Substitutions in a minibinder against a LACTB2 winged helix protein

The target is the LACTB2 winged helix domain-containing protein from Amnimonas aquatica.

Target sequence: MTDAEAVVRATLAHRQQREDKTVQRLGDAGAVSLEALVPLVYDDVQPWLHPVARFSLLAHLIKLADEGRAAEHDGLWRMTAPAQVN

Starting binder: MSEEEFQEQKEELREFIKKVIDRNPERYSALLEEAKKAKKMEDLGRVADDLLPLDAEERAEARRRSQ

Computed backbone of the complex, before any changes:
Amino acid sequence: MTDAEAVVRATLAHRQQREDKTVQRLGDAGAVSLEALVPLVYDDVQPWLHPVARFSLLAHLIKLADEGRAAEHDGLWRMTAPAQVN
Amino acid sequence: MSEEEFQEQKEELREFIKKVIDRNPERYSALLEEAKKAKKMEDLGRVADDLLPLDAEERAEARRRSQ
């Protein structure tokens, strides 16, 4: 058994869990800046590491935007639905 | 995101890694090189995540030892 394979598998699961939390917290917040969203999603991370967590969060938001699930306007991120009306 | 915005994010992350490199020079040097090779925000996000799990593990171990 290789520890490296176990680490990779756990890392992928953590990234998915973090992305799911991003969706939840952003949906709850409505419209929020990237900086304000960091402590909502990375509340388990020490504040001095939040500048690093910001890059991870931005990566999740960009992926969600590429999928049509989120958008950024005037410095505020929000969840979007494929059809925002109805 | 624009290429200019991506390069700004890339430079900011690399500067942060340089500030903390003394904590684990070999690992953070490797992460600095991975950030240099990054071509999209997903690459930078993966580098950032590698910094976070290591610190979280160190904190968890410290808490257990202080019990």
């Amino acid at each position: 058994m290789t520890d490296a394979e176990a680490v990779v598998r756990a890392t992928l699961a953590h990234r998915q869990q973090r992305e799911d939390k991003t969706v939840q917290r952003l949906g709850d917040a409505g419209a929020v800046s990237l900086e304000a969203l960091v402590p909502l999603v990375y509340d388990d991370v020490q504040p001095w590491l939040h500048p690093v967590a910001r890059f991870s969060l931005l990566a999740h938001l960009i992926k969600l935007a590429d999928e049509g699930r989120a958008a950024e306007h005037d410095g505020l991120w929000r969840m979007t639905a494929p059809a925002q009306v109805n | 995101m624009s290429e200019e915005e991506f390069q700004e994010q890339k430079e900011e992350l690399r500067e942060f890694i340089k500030k903390v490199i003394d904590r684990n020079p070999e690992r953070y040097s490797a992460l600095l090189e991975e950030a240099k090779k990054a071509k999209k925000m997903e690459d930078l996000g993966r580098v950032a995540d590698d910094l976070l799990p290591l610190d979280a593990e160190e904190r968890a171990e410290a808490r257990r030892r202080s019990q």

All structures and outcomes here are computed predictions, not experimental measurements.

Problem: Binder Arg59 grazes target Gln46. Is the interaction likely to be reinforced by serine in place of Arg59?

Solution: No, likely left as is. Serine makes no lasting contact, suggesting that the original one matters little. The starting binder remains the template, the best design so far, on which each step builds.

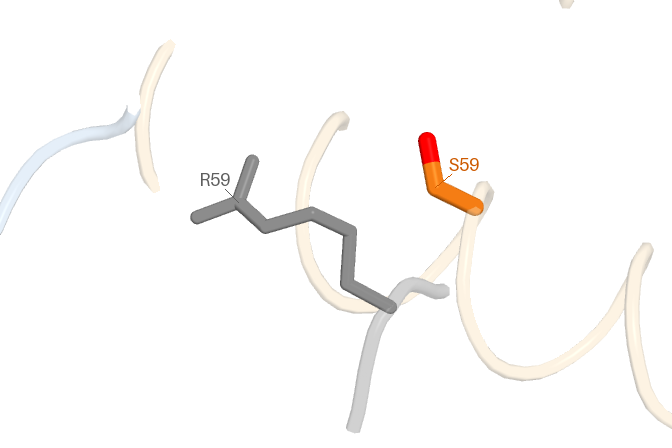
Serine (orange) in place of Arg59 (gray), with the old binder overlaid on the new pose and no target residue (blue in other close-ups) near enough to draw. The close-ups each come from a single predicted structure, whose polar contacts are dashed; some don't hold up in repeat predictions, and the text doesn't count them.

Problem: Binder Arg23 rests against target Trp48. Describe the change in predicted affinity with lysine in place of Arg23.

Solution: Predicted affinity holds steady, and the template stays. Lysine loses steady contact with the tryptophan, so this packing seems dispensable.

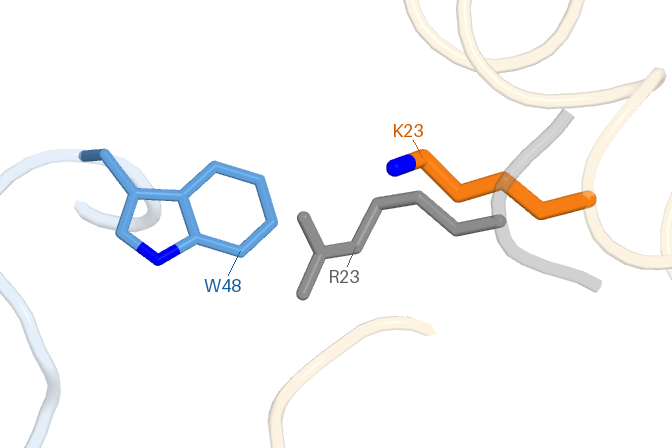
Lysine in place of Arg23, with target Trp48.

Problem: Binder Gly45 hydrogen-bonds through its backbone to target Arg15. Relative to the template, would glutamine in place of Gly45 be expected to raise or lower binding?

Solution: Neither; binding is likely unchanged, and glycine stays. Glutamine lies against target Arg15, Ser56 and Ala59 and hydrogen-bonds to Ser56 and His60. The pose shifts, bringing binder Pro53 onto target Leu49 but lifting binder Ala48 off target Phe55 and Ser56. Gains and losses may cancel.

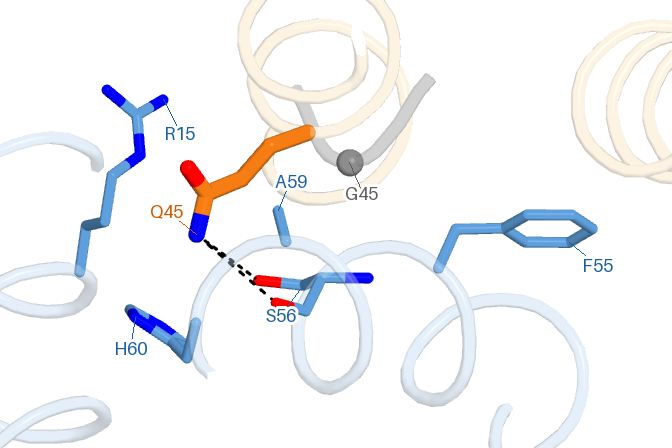
Glutamine in place of Gly45, with target Arg15, Ser56, Ala59 and His60.

Problem: Binder Leu13 sits against target Phe55. Is the interaction likely to be reinforced by glutamate in place of Leu13?

Solution: No, likely undermined severely, so leucine stays. No reliable bound arrangement emerges. Burying a carboxylate against an aromatic ring probably strips away its water without supplying a polar partner.

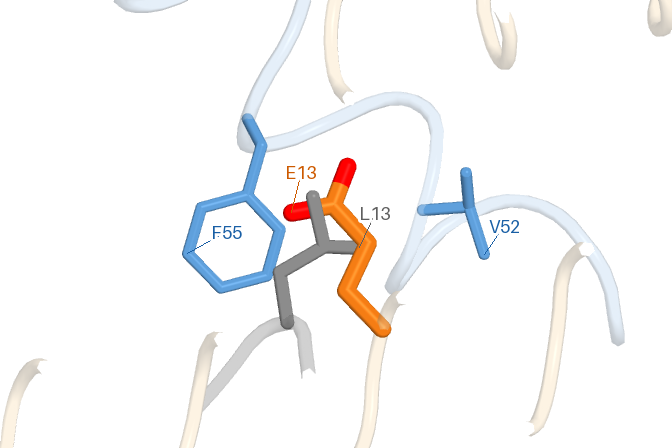
Glutamate in place of Leu13, with target Val52 and Phe55.

Problem: Binder Glu42 brushes target Arg15, Ala59 and Lys63. How does predicted affinity change with aspartate in place of Glu42?

Solution: Predicted affinity holds steady, and glutamate stays. Aspartate forms a salt bridge with target Arg15, but competition from water may leave little net gain.

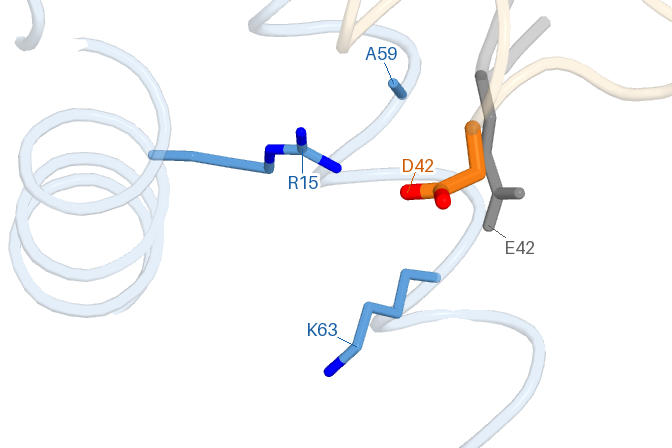
Aspartate in place of Glu42, with target Arg15, Ala59 and Lys63.

Problem: Binder Gly45 offers target Arg15 a backbone hydrogen bond. Would aspartate in place of Gly45 be expected to raise or lower binding?

Solution: Lower it sharply, most likely, so glycine stays. Aspartate forms a salt bridge with target Arg15 and meets Ala59, while binder Ala48 loses target Phe55. Glutamine is larger and also costs that contact, yet is tolerated. The likelier trouble is therefore a partly buried negative charge close to binder Asp49.

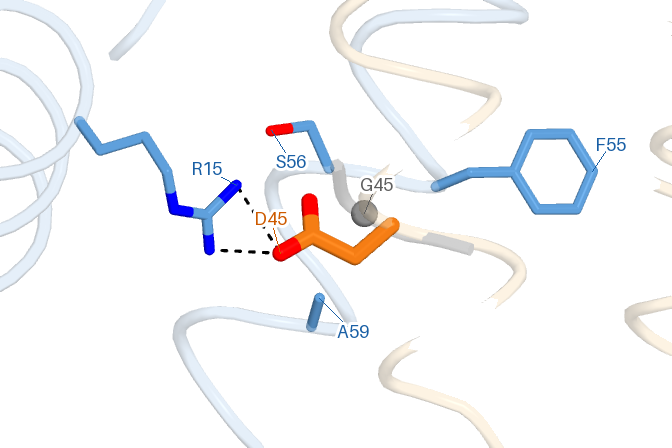
Aspartate in place of Gly45, with target Arg15, Phe55, Ser56 and Ala59.

Problem: Binder Ala48 nestles against target Phe55 and Ser56. Is the interaction likely to be reinforced by arginine in place of Ala48?

Solution: No, likely undermined severely, and alanine stays. The binder cannot be placed with confidence. A long, charged side chain probably does not fit a space suited to a methyl group.

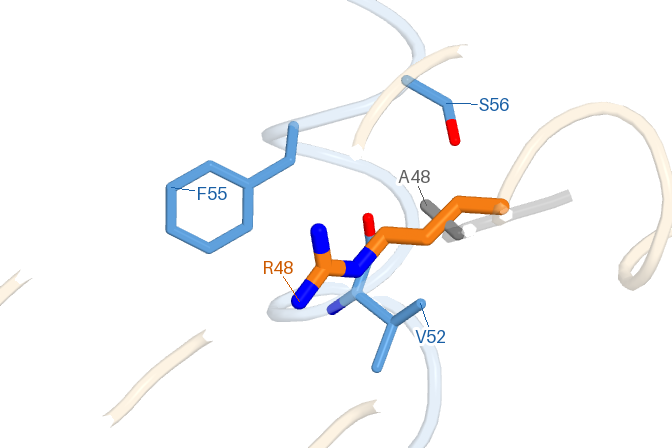
Arginine in place of Ala48, with target Val52, Phe55 and Ser56.

Problem: Binder Pro53 has no consistent contact with the target. How does predicted affinity change with lysine in place of Pro53?

Solution: Predicted affinity rises, and Lys53 joins the template. Lysine only skims target Thr11, which hardly explains the gain. Proline lacks the backbone NH that helices use for hydrogen bonding, so its removal may steady the binder's third helix, which carries much of the interface.

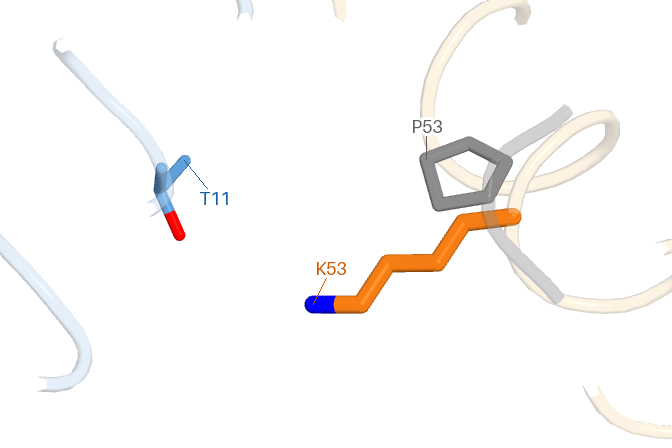
Lysine in place of Pro53, with target Thr11.

Problem: Binder Asp55 leans on target Leu49. Relative to the new template, would valine in place of Asp55 be expected to raise or lower binding?

Solution: Lower it, most likely, so aspartate stays. Valine touches target Trp48 as well as Leu49, but binder Leu52 loses target Val45. That loss, or the poor fit of beta-branched valine in a helix, may outweigh the added nonpolar contact.

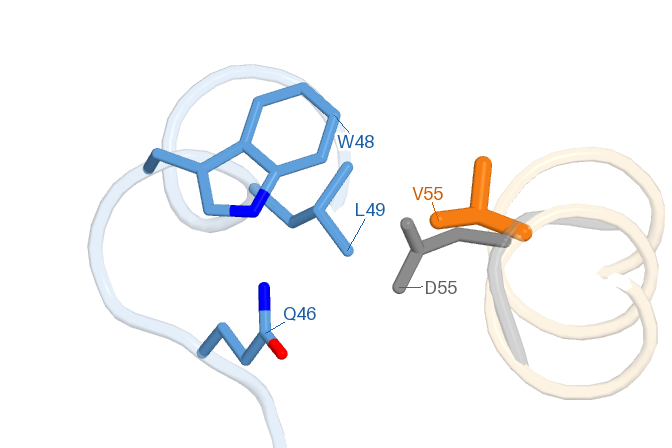
Valine in place of Asp55, with target Gln46, Trp48 and Leu49.

Problem: Binder Met1, in a loop at the chain's start, contacts target Ile62. Is the interaction likely to be reinforced by isoleucine in place of Met1?

Solution: No, likely undermined, and methionine stays. Isoleucine meets the same target residue, so the contacts leave this result unexplained.

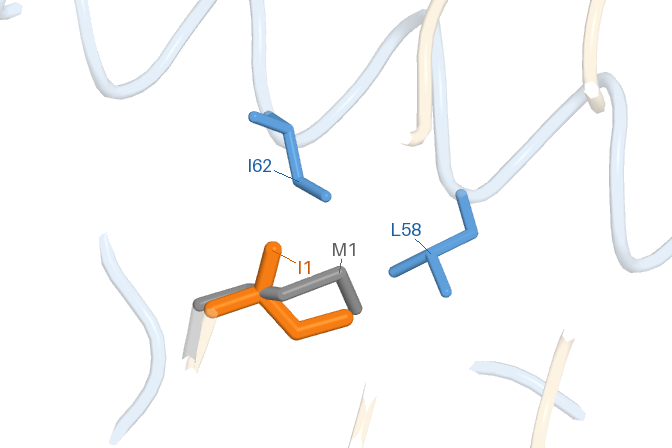
Isoleucine in place of Met1, with target Leu58 and Ile62.

Problem: Binder Arg59 now rests on target Gln46. Describe the change in predicted affinity with glutamate in place of Arg59.

Solution: Predicted affinity holds steady, and arginine stays. Glutamate only brushes the glutamine. With serine also tolerated, charge seems unimportant here.

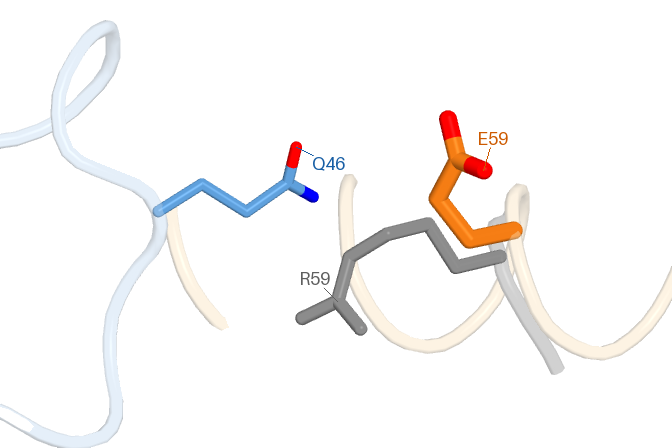
Glutamate in place of Arg59, with target Gln46.

Problem: Binder Phe16 lies against target Trp48, Leu49 and Val52. Would leucine in place of Phe16 be expected to raise or lower binding?

Solution: Neither; binding is likely unchanged, and phenylalanine stays. Leucine keeps target Val52 and trades the others for Pro51 and Phe55. This broad nonpolar patch apparently accepts either shape.

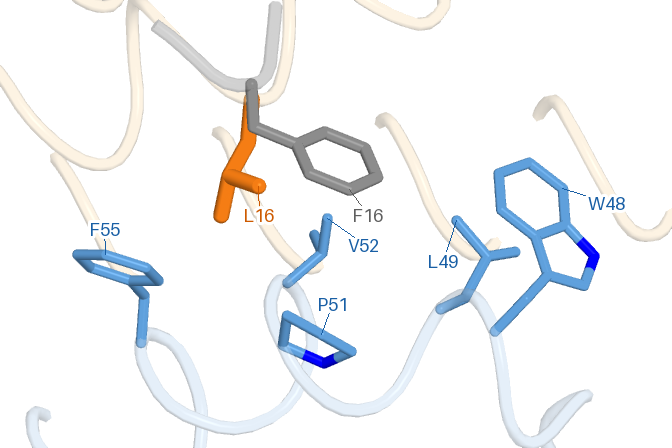
Leucine in place of Phe16, with target Trp48, Leu49, Pro51, Val52 and Phe55.

Problem: In the current template, binder Glu42 just reaches target Ala59. Is the interaction likely to be reinforced by aspartate in place of Glu42 in this setting?

Solution: No, likely left as is, and glutamate stays. Aspartate makes the same faint contact without its earlier salt bridge, suggesting a peripheral position.

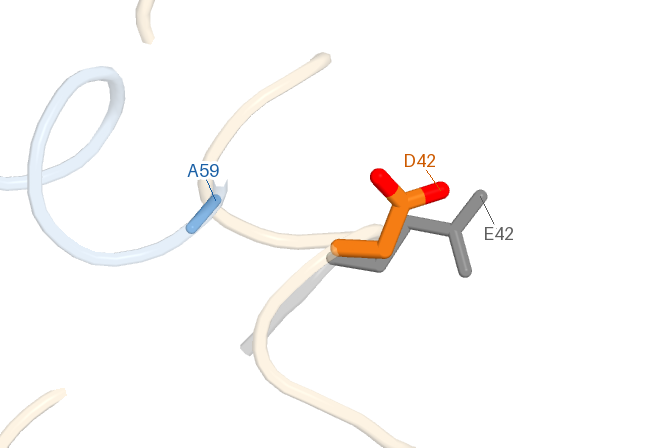
Aspartate in place of Glu42, with target Ala59.

Problem: Binder Asp49 forms a salt bridge with target Arg15 and a hydrogen bond with target Ser56. How does predicted affinity change with tyrosine in place of Asp49?

Solution: Predicted affinity falls, so aspartate stays. Tyrosine lies along target Thr11, His14 and Arg15 and hydrogen-bonds to His14. These contacts apparently cannot replace a carboxylate that pairs with both a positive charge and a hydroxyl.

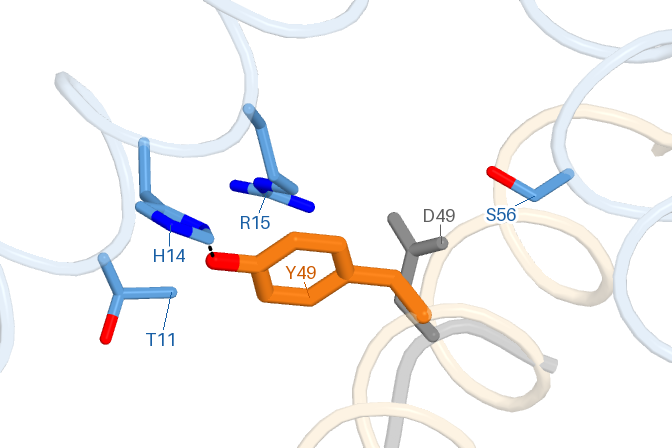
Tyrosine in place of Asp49, with target Thr11, His14, Arg15 and Ser56.

Problem: Binder Gln9, in the first helix, hydrogen-bonds to target Arg54 and touches target Phe55 and Leu58. Would leucine in place of Gln9 be expected to raise or lower binding?

Solution: Raise it, most likely, and Leu9 joins the template. Of those partners, leucine keeps only Phe55, and binder Met1 loses target Ile62. A nonpolar side chain beside the aromatic ring may be worth more than the lost contacts, since it sheds water more readily than an amide.

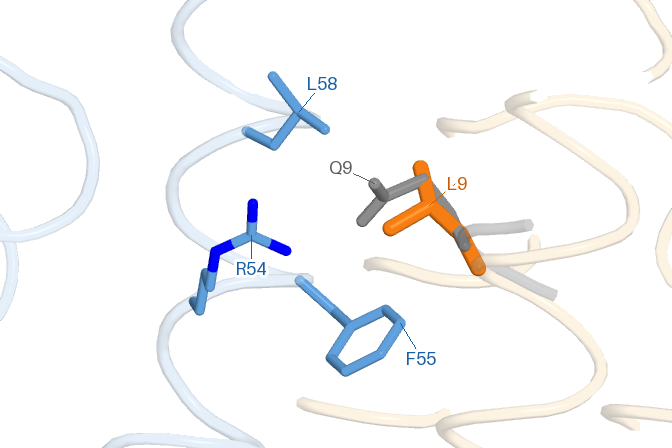
Leucine in place of Gln9, with target Arg54, Phe55 and Leu58.

Problem: Binder Leu51, in the third helix, touches target Val52. Is the interaction likely to be reinforced by methionine in place of Leu51?

Solution: Yes, likely reinforced, and Met51 joins the template. Methionine spans target Leu49 and Val52. Binder Leu9 gains target Leu58, binder Phe16 trades target Leu49 for Pro51, and binder Arg59 loses a hydrogen bond to target Gln46. The longer, flexible side chain may let the nonpolar surfaces settle together.

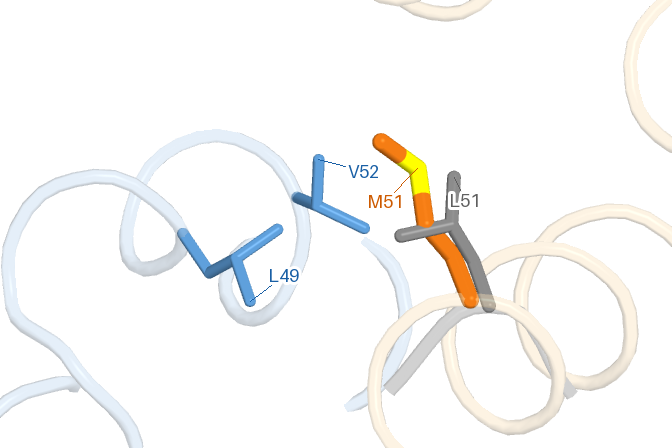
Methionine in place of Leu51, with target Leu49 and Val52.

The best design combines leucine in place of Gln9, methionine in place of Leu51 and lysine in place of Pro53. It is predicted to bind far better than the start, with a confidently modelled interface.

Final binder: MSEEEFQELKEELREFIKKVIDRNPERYSALLEEAKKAKKMEDLGRVADDMLKLDAEERAEARRRSQ

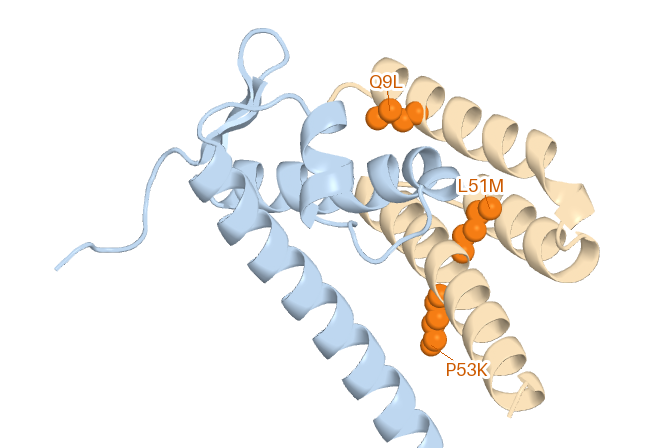
The final complex, with the target pale blue, the binder pale orange and the substituted side chains as orange spheres.

The predictions favor a nonpolar binder face over target Leu49, Val52, Phe55 and Leu58, built from binder Leu9, Leu13, Phe16 (or leucine), Met41, Met51 and Leu52, though Met41 and Leu52 are judged on contacts alone. They also favor a small residue at binder position 48, aspartate at 49 to engage target Arg15 and Ser56, and lysine over proline at binder position 53. Binder positions 23, 42 and 59 tolerate the substitutions tried.

In the binder, the predictions most strongly disfavor negative charge at 13 or 45 and arginine at 48. They also weigh against tyrosine at 49, valine at 55 and isoleucine at 1.